Antibody edits against a BED-type domain-containing protein

The target was a BED-type domain-containing protein from Dreissena polymorpha, possibly a single domain of it: MKFLPVGYNTQDLEKQAKNKWRWQWLSECDSKGMKWTDWLKKIDVCGVAYCTFCGKTINYKSNGKKALKLHCEDGNHQKIANVVKTNSVSSILAI

The starting antibody Fv, with heavy (H:) and light (L:) chains each numbered sequentially, was: VH: EVQLQESGPSLVKPSQTLSLTCSVTGDSIEDDNWNWIRKFPGNKLEYMGYIEDAEFANYNPSLESRISITRDTSKNQYYLQLNSVTTEDTATYFCARVGFGDFRYYWGQGTTLTVSS VL: QAVVTQESALTTSPGETVTLTCRSSTGAVGGFPFLNWVQEKPDHLFTGLIGGFGIKAPGVPARFSGSLIGDKAALTITGAQTEDEAIYFCALRYDFILVFGGGTKLTVL

Backbone model:
């Protein structure tokens, strides 16, 4: 499993997916203002993305963007996102 | 209470395949990330890889050509296979549930494997 | 590839404050990866102290805290106790995996 760089042409990879990957999804924010680009990566698997916060794949083939939104609003994901926000602010201030 | 226990051989010959089992009790393996870690003589730890809910496995690049991690949810077990072992694979092997944002940090007791002729 | 470096050994006394550090060969730890701290006691008894994103594990004594100091991750024990004598490993997340440091043997005399 391999991360694809932003803007990679996924057309051939995603040929059989009902809902195709869109790089613009990385510009979304969750309900708490965390950008999806902070945790969401596209991998070299058709209809599947990866959450770097949870260490899990997310299958968006059937439900598209909704699958990604449901994942990021999940309680476990949100706990991690809050810690990341706090750590980023704390790192800046600790210097 | 969640418990992880490693089982398998204590001795394997060079060039053979190592196969280990992690038996999990007290929780289901269906939902989390389940890890293999080894400790070499001299106290060096190496993270080997994990398997997640969708049965995707991710491996340390140094092992990717030789390693396989699989699971059987009906037995609540997950497995390590390491091909073409050498004496450098002599270590204590641990299965572990190491948190990706979960407070449940469980390690097995470890099983020592020696690779020797 | 990435190398995670820790002090090999530290000595402290009961009641003293001691800080263990963890650094990455690839740069500052202050963004990502998140730190993990685990304690090893005799007979391979591993206990998680601080989890995958800096979250302190349940039941970990209040004297243990994780922080960032400059470019390094730090584990501070405020008021060390004799039972804190152990080997402490840090791990940093790089892509799909953790990379462990060499471990710090803490002696409490």
């Amino acid at each position: 499993m391999k991360f694809l760089p932003v803007g990679y042409n996924t057309q051939d990879l995603e040929k059989q997916a009902k809902n195709k990957w869109r790089w613009q999804w990385l510009s979304e924010c969750d309900s708490k203002g965390m950008k999806w680009t902070d945790w969401l990566k596209k991998i070299d698997v058709c209809g599947v993305a990866y959450c770097t916060f949870c260490g899990k794949t997310i299958n968006y083939k059937s439900n598209g963007k909704k699958a990604l939104k449901l994942h990021c609003e999940d309680g476990n994901h949100q706990k991690i996102a809050n810690v990341v926000k706090t750590n980023s602010v704390s790192s800046i201030l600790a210097i | 209470e969640v418990q992880l226990q490693e089982s398998g051989p204590s001795l394997v010959k060079p060039s053979q395949t190592l196969s280990l089992t992690c038996s999990v009790t007290g929780d289901s393996i269906e939902d989390d990330n389940w890890n293999w870690i080894r400790k070499f003589p001299g106290n060096k730890l190496e993270y080997m890889g994990y398997i997640e809910d969708a049965e995707f496995a991710n491996y340390n690049p140094s092992l990717e050509s030789r390693i396989s991690i699989t699971r059987d949810t009906s037995k609540n077990q997950y497995y390590l296979q390491l091909n073409s072992v050498t004496t450098e694979d002599t270590a204590t092997y641990f299965c572990a549930r190491v948190g990706f944002g979960d407070f449940r940090y469980y390690w097995g007791q470890g099983t020592t494997l020696t690779v020797s002729s | 590839q990435a190398v995670v470096t820790q002090e090999s050994a530290l000595t402290t006394s009961p009641g003293e404050t001691v800080t263990l550090t963890c650094r990455s060969s690839t740069g500052a730890v202050g963004g990502f990866p998140f730190l993990n701290w685990v304690q090893e006691k005799p007979d391979h008894l591993f206990t998680g102290l601080i989890g995958g994103f800096g979250i302190k594990a349940p039941g970990v004594p209040a004297r243990f805290s994780g922080s960032l100091i400059g470019d390094k991750a730090a584990l501070t024990i405020t008021g060390a106790q004799t039972e804190d004598e152990a080997i402490y490993f840090c791990a940093l997340r790089y892509d799909f995996i953790l990379v462990f440091g060499g471990g710090t043997k803490l002696t409490v005399l």

All structures and binding outcomes here were computed, and none was measured in an experiment.

Round 1 made the edits H:Gly101→Pro/L:Gly31→Pro, and the predicted effect was positive. In CDR-H3, H:Gly101 had grazed target Ile80, and the proline grazed target Asn76 instead as the pose shifted. L:31, in CDR-L1, made no lasting contact in either form. Such faint contacts did not explain the gain. Proline restricts a backbone that glycine leaves flexible, so one or both loops may have been steadied. Both edits were carried forward as the running best.

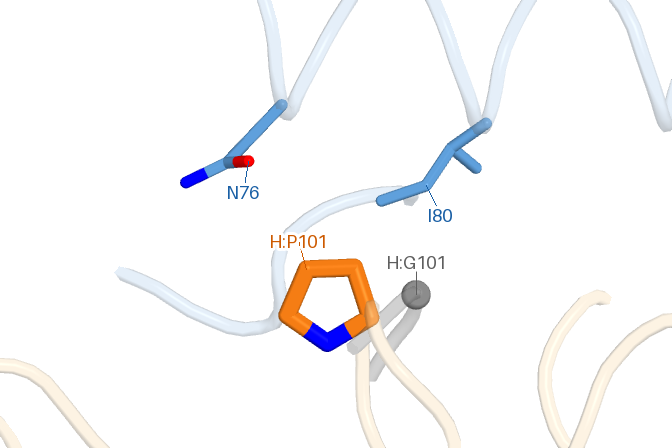
H:Gly101→Pro near target Asn76 and Ile80, with the old side chain in gray, the new in orange and target residues in blue. The close-ups each come from a single predicted structure, whose polar contacts are dashed; the description keeps to bonds found in a majority of the models.

In round 2, H:Ala57→Met/L:Phe96→Leu lowered computed binding. L:Phe96, in CDR-L3, had rested against target Met1, Lys2, Phe3, Ile43 and Tyr50, and the smaller leucine lost Lys2 and Ile43. The methionine in CDR-H2 only brushed target Met1. The pose moved, adding contacts elsewhere but breaking others, including the salt bridge from H:Asp53 to target Lys56. Leucine may have covered the largely hydrophobic patch less well than a flat ring, though its effect was not isolated. Neither edit was kept.

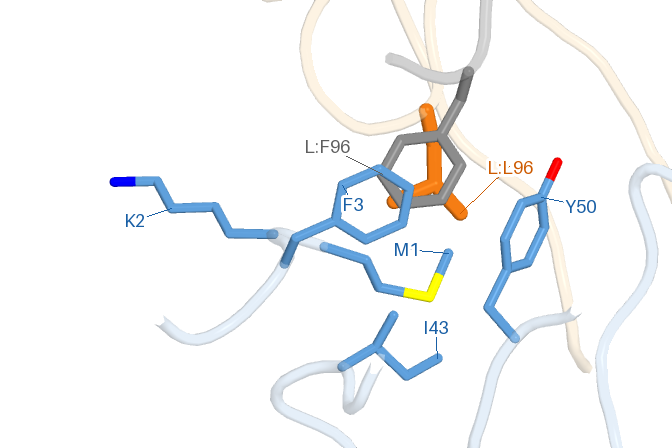
L:Phe96→Leu with target Met1, Lys2, Phe3, Ile43 and Tyr50.

Round 3 tried H:Asn58→Val/L:Ile55→Val, for a predicted loss. In CDR-H2, valine packed against target Met1, which H:Asn58 had only skimmed, while L:55 in CDR-L2 still met target Val83. However, the shifted pose lost the H:Asp53 salt bridge and the contact between H:Phe56 and target Val45. These losses may have outweighed the new packing, and the pair was dropped.

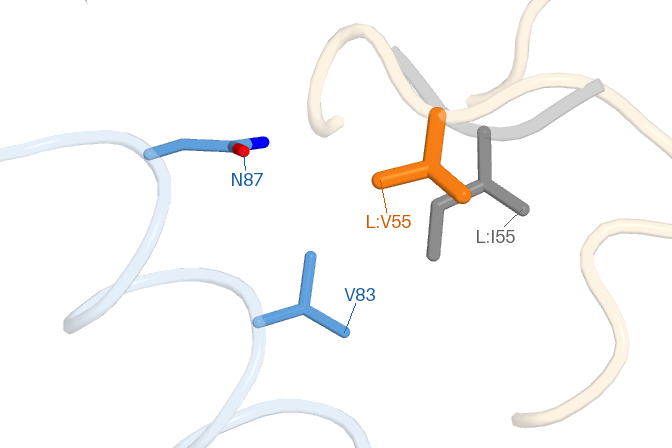
L:Ile55→Val with target Val83 and Asn87.

With L:Asp95→Leu/L:Phe96→Tyr in round 4, computed binding went down sharply. Both residues lay in CDR-L3, where L:Asp95 had leaned on target Phe3 beside the patch covered by L:Phe96. The variant could not be placed reliably, so its contacts were unknown. Tyrosine's hydroxyl may have fitted poorly among nonpolar groups, or removing the aspartate may have disturbed the loop. The running best stood.

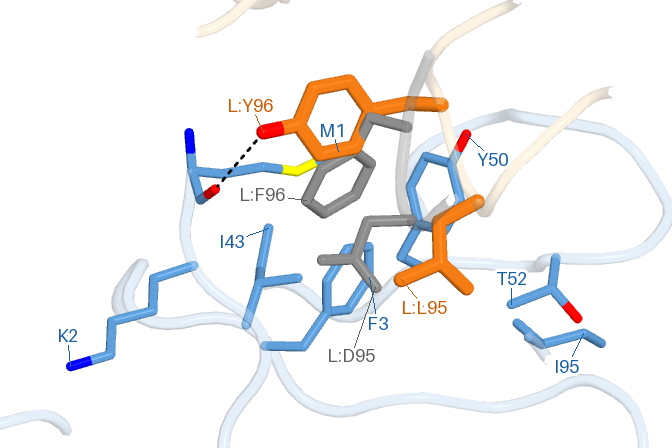
L:Asp95→Leu/L:Phe96→Tyr with target Met1, Lys2, Phe3, Ile43, Tyr50, Thr52 and Ile95.

Round 5 introduced L:Gly30→Val/L:Phe96→Ile and gave a large predicted loss. Again no dependable pose emerged. L:Gly30, in CDR-L1, had made no regular contact, but valine could have strained a backbone suited to glycine. Isoleucine, meanwhile, lacked the broad ring that had covered the patch around target Phe3. Every replacement of L:Phe96 had fared badly, though always with a second edit. Both edits were discarded.

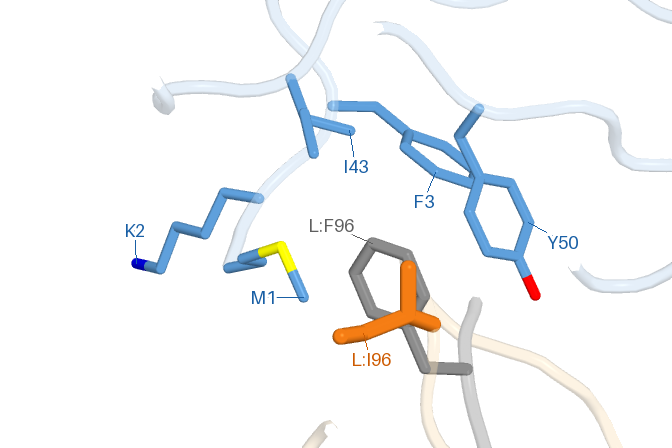
L:Phe96→Ile with target Met1, Lys2, Phe3, Ile43 and Tyr50.

For H:Asp31→Thr/L:Ile55→Leu, in round 6, the predicted effect was negative. H:Asp31, in CDR-H1, had made a backbone hydrogen bond to target Lys56, whereas threonine held no lasting contact. Leucine preserved the packing on target Val83, and L:Phe34 gained a contact with target Thr52. Losing the bond and a negative charge near the lysine was a plausible cause, but the leucine could not be cleared. Neither was retained.

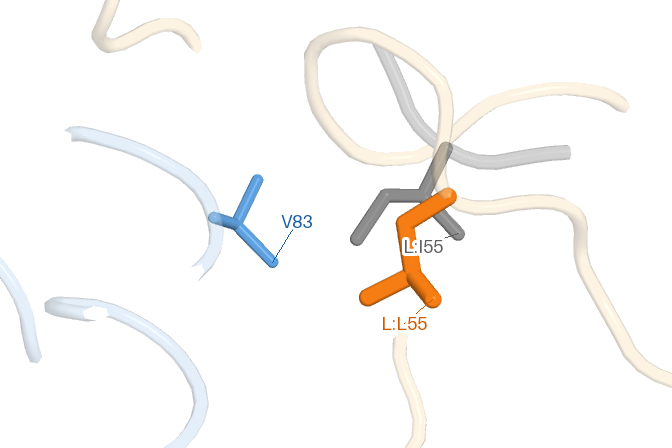
L:Ile55→Leu with target Val83.

Round 7 swapped acids for amides with H:Asp32→Asn/H:Glu52→Gln, and computed binding fell. H:32, in CDR-H1, lost its faint contact with target Lys56. In CDR-H2, glutamine kept the glutamate's hydrogen bonds to the backbone and side chain of target Thr57, but no longer packed against that residue. The pose shifted and the H:Asp53 salt bridge broke. Reduced negative charge around Lys56 may have contributed, and the pair was set aside.

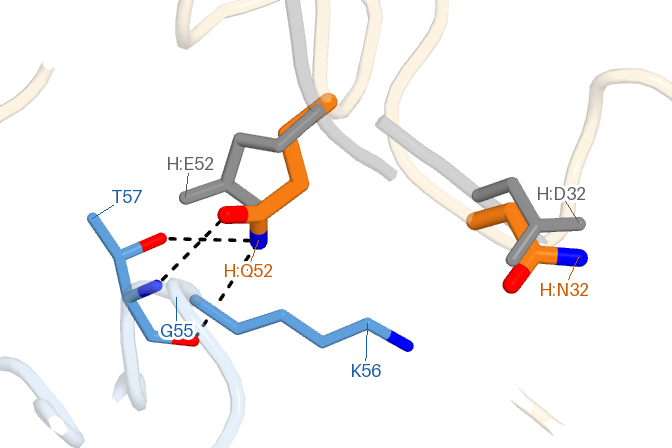
H:Asp32→Asn/H:Glu52→Gln with target Gly55, Lys56 and Thr57.

Round 8 made the single edit H:Asn58→Phe, for a large predicted gain. Where asparagine had only skimmed target Met1, the ring packed against Met1, Tyr50 and Thr57. The pose adjusted, H:Asn33 gained hydrogen bonds to target Lys56 and the backbone of Cys54, and H:Tyr50 settled against target Gly55. Valine here had reached only Met1, which suggested that the larger aromatic surface mattered by spanning the target's N-terminus and nearby strands. This design became the running best.

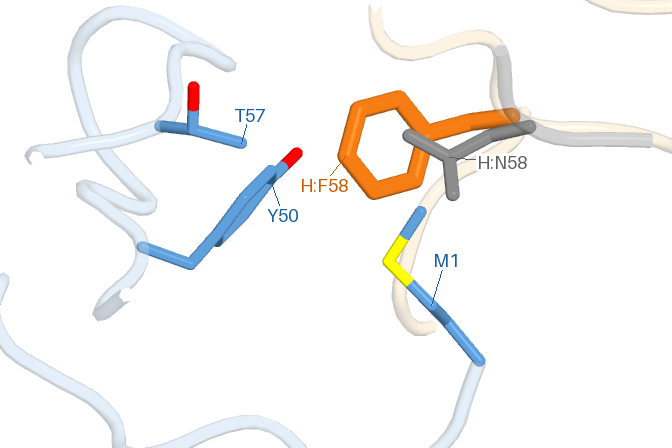
H:Asn58→Phe with target Met1, Tyr50 and Thr57.

In round 9, H:Tyr50→Gln/L:Gly54→Asp sent computed binding steeply down. H:Tyr50, in CDR-H2, had hydrogen-bonded to target Tyr50 and the Gly55 backbone while lying against Gly55. L:Gly54, in CDR-L2, had made no persistent contact. No reliable pose was found for the variant. Glutamine probably could not reproduce the tyrosine's combined packing and bonding, although the added charge at L:54 might also have hurt. The edits were not kept.

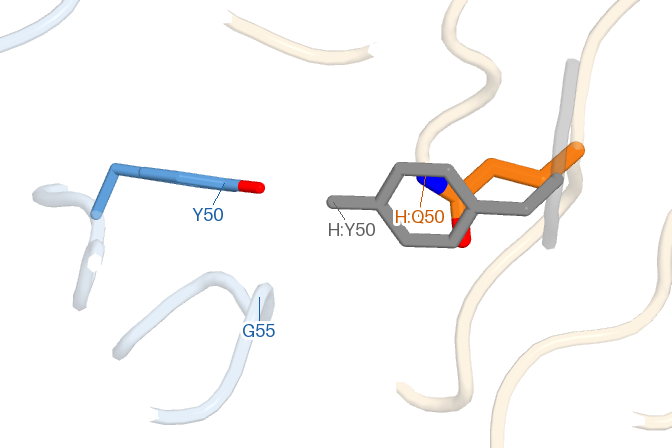
H:Tyr50→Gln with target Tyr50 and Gly55.

Round 10 tested L:Arg93→Tyr alone, and the predicted effect was strongly negative. From CDR-L3, the arginine had hydrogen-bonded to target Tyr50 and the Thr52 backbone, and had packed against Thr52. Tyrosine maintained none of this. The site appeared to need the reach and hydrogen-bond donors of arginine, which a rigid ring could not supply. The arginine stayed.

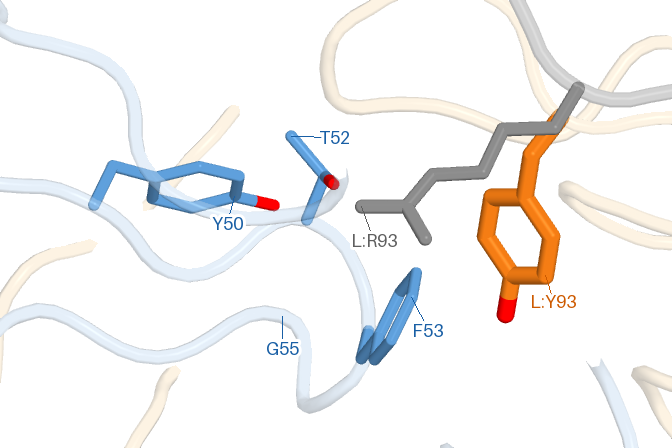
L:Arg93→Tyr with target Tyr50, Thr52, Phe53 and Gly55.

L:Gly54→Ser, in round 11, left computed binding essentially unchanged. Unlike glycine, the serine lightly touched target Asn87. As the pose shifted, the backbone hydrogen bond to Asn87 passed from L:Phe53 to L:Gly52, and L:Pro31 came against target Val84. This looked like an even exchange of contacts, and the running best was not replaced.

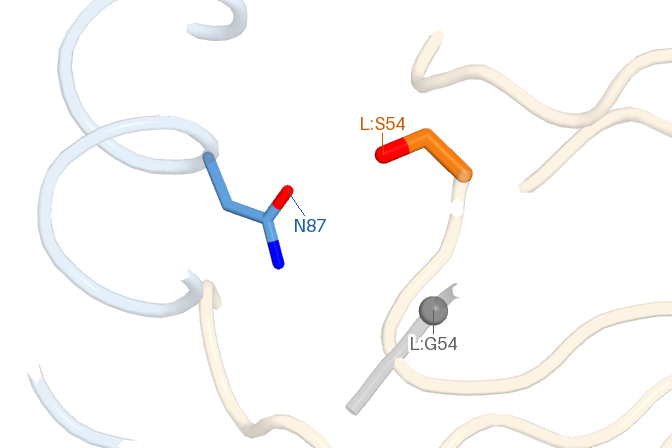
L:Gly54→Ser near target Asn87, with the old binder laid onto the new pose.

Round 12 tried H:Asp53→Ser, with a neutral predicted effect. This CDR-H2 residue traded its packing and salt bridge with target Lys56 for a hydrogen bond to the same lysine. A small polar partner apparently sufficed, so the broken salt bridge alone might not have explained the earlier losses. The aspartate was retained.

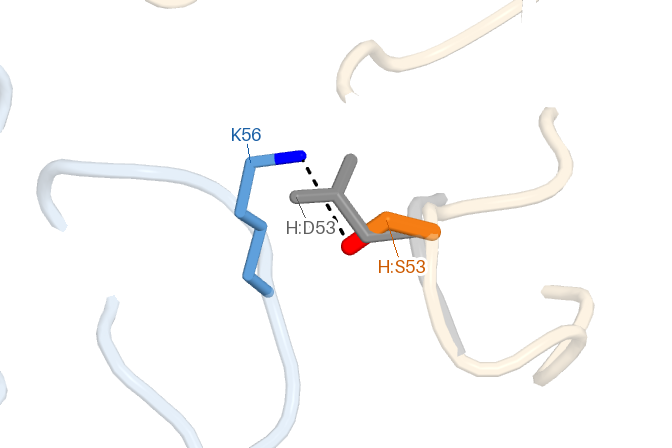
H:Asp53→Ser with target Lys56.

In round 13, L:Ile55→Val/L:Arg93→Ala produced a large predicted loss. The valine no longer held contact with target Val83, and alanine lost the arginine's hold on target Tyr50 and Thr52. Because replacing the arginine alone had already been costly, it was the likelier cause, though the valine may have added to it. Both edits were dropped.

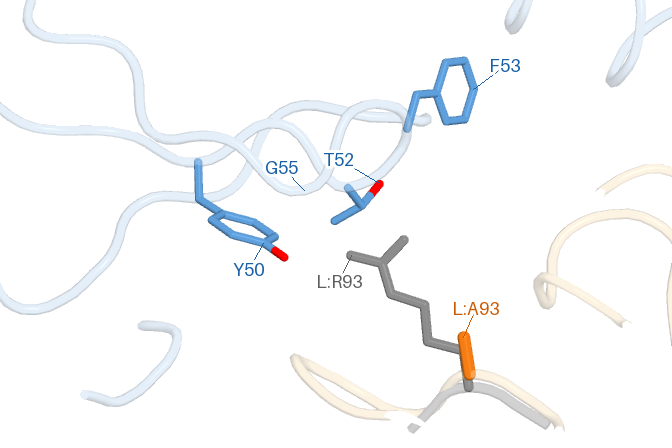
L:Arg93→Ala with target Tyr50, Thr52, Phe53 and Gly55.

Round 14 combined H:Asn33→Gly/L:Phe32→Asn, and computed binding dropped markedly. In CDR-H1, glycine lost the asparagine's hydrogen bonds to target Lys56 and the backbones of Cys54 and Gly55. In CDR-L1, asparagine lost the ring's packing on target Val84. The pose moved, and H:Tyr50 stopped packing against Gly55. A polar anchor and a hydrophobic contact had gone together, so their shares could not be separated. The running best remained.

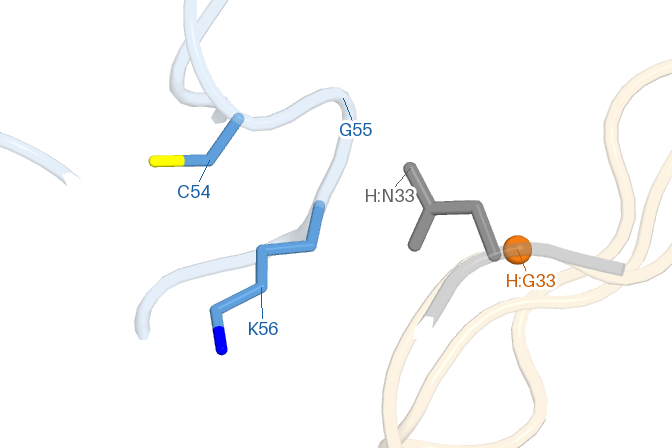
H:Asn33→Gly with target Cys54, Gly55 and Lys56.

For H:Asp53→Gly/H:Phe58→Tyr, in round 15, the predicted loss was large. Glycine gave up all steady contact with target Lys56, while tyrosine kept target Met1 and Tyr50 but lost Thr57. H:Asn33 also lost its bond to Lys56, and H:Glu52 its packing on Thr57. Unlike serine, glycine offered the lysine no polar side chain, and the tyrosine hydroxyl may have displaced the ring. Either could have been responsible, and neither was kept.

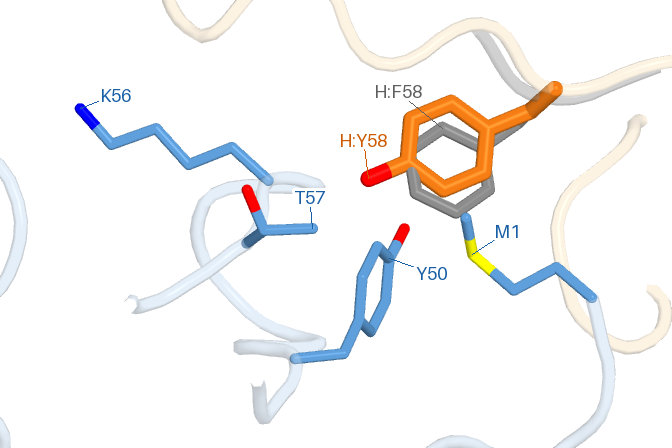
H:Phe58→Tyr with target Met1, Tyr50, Lys56 and Thr57.

The best design overall came from round 8 and carried H:Asn58→Phe/H:Gly101→Pro/L:Gly31→Pro. It showed a large predicted gain over the start, with a confidently modelled interface.

Its sequence was: VH: EVQLQESGPSLVKPSQTLSLTCSVTGDSIEDDNWNWIRKFPGNKLEYMGYIEDAEFAFYNPSLESRISITRDTSKNQYYLQLNSVTTEDTATYFCARVGFPDFRYYWGQGTTLTVSS VL: QAVVTQESALTTSPGETVTLTCRSSTGAVGPFPFLNWVQEKPDHLFTGLIGGFGIKAPGVPARFSGSLIGDKAALTITGAQTEDEAIYFCALRYDFILVFGGGTKLTVL

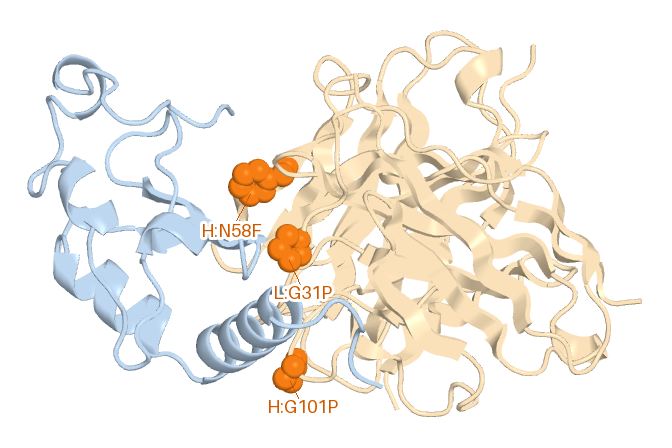
The whole final complex, with the target in pale blue, the binder in pale orange and side chains that differ from the start as orange spheres.

Against this target, the predictions favored aromatic cover around the N-terminus and adjacent strands: H:Phe58 on target Met1, Tyr50 and Thr57, with H:Phe56 extending to Val45 and Val48, and L:Phe96 to Phe3 and Ile43. They also favored hydrogen bonding along target Tyr50 to Thr57, from L:Arg93, H:Tyr50, H:Asn33 and H:Glu52, with aspartate or serine at H:53 facing Lys56. Hydrophobic L:Phe32, L:Phe53 and L:Ile55 covered the target helix bearing Ile80, Val83 and Val84, and the prolines at H:101 and L:31 were favored as a pair.

Single edits gave the firmest support to H:Phe58 and L:Arg93. Paired edits suggested, less certainly, avoiding smaller or hydroxyl-bearing replacements for the interface phenylalanines, the loss of polar partners around target Lys56, and the removal of side chains that bonded to the target's backbone.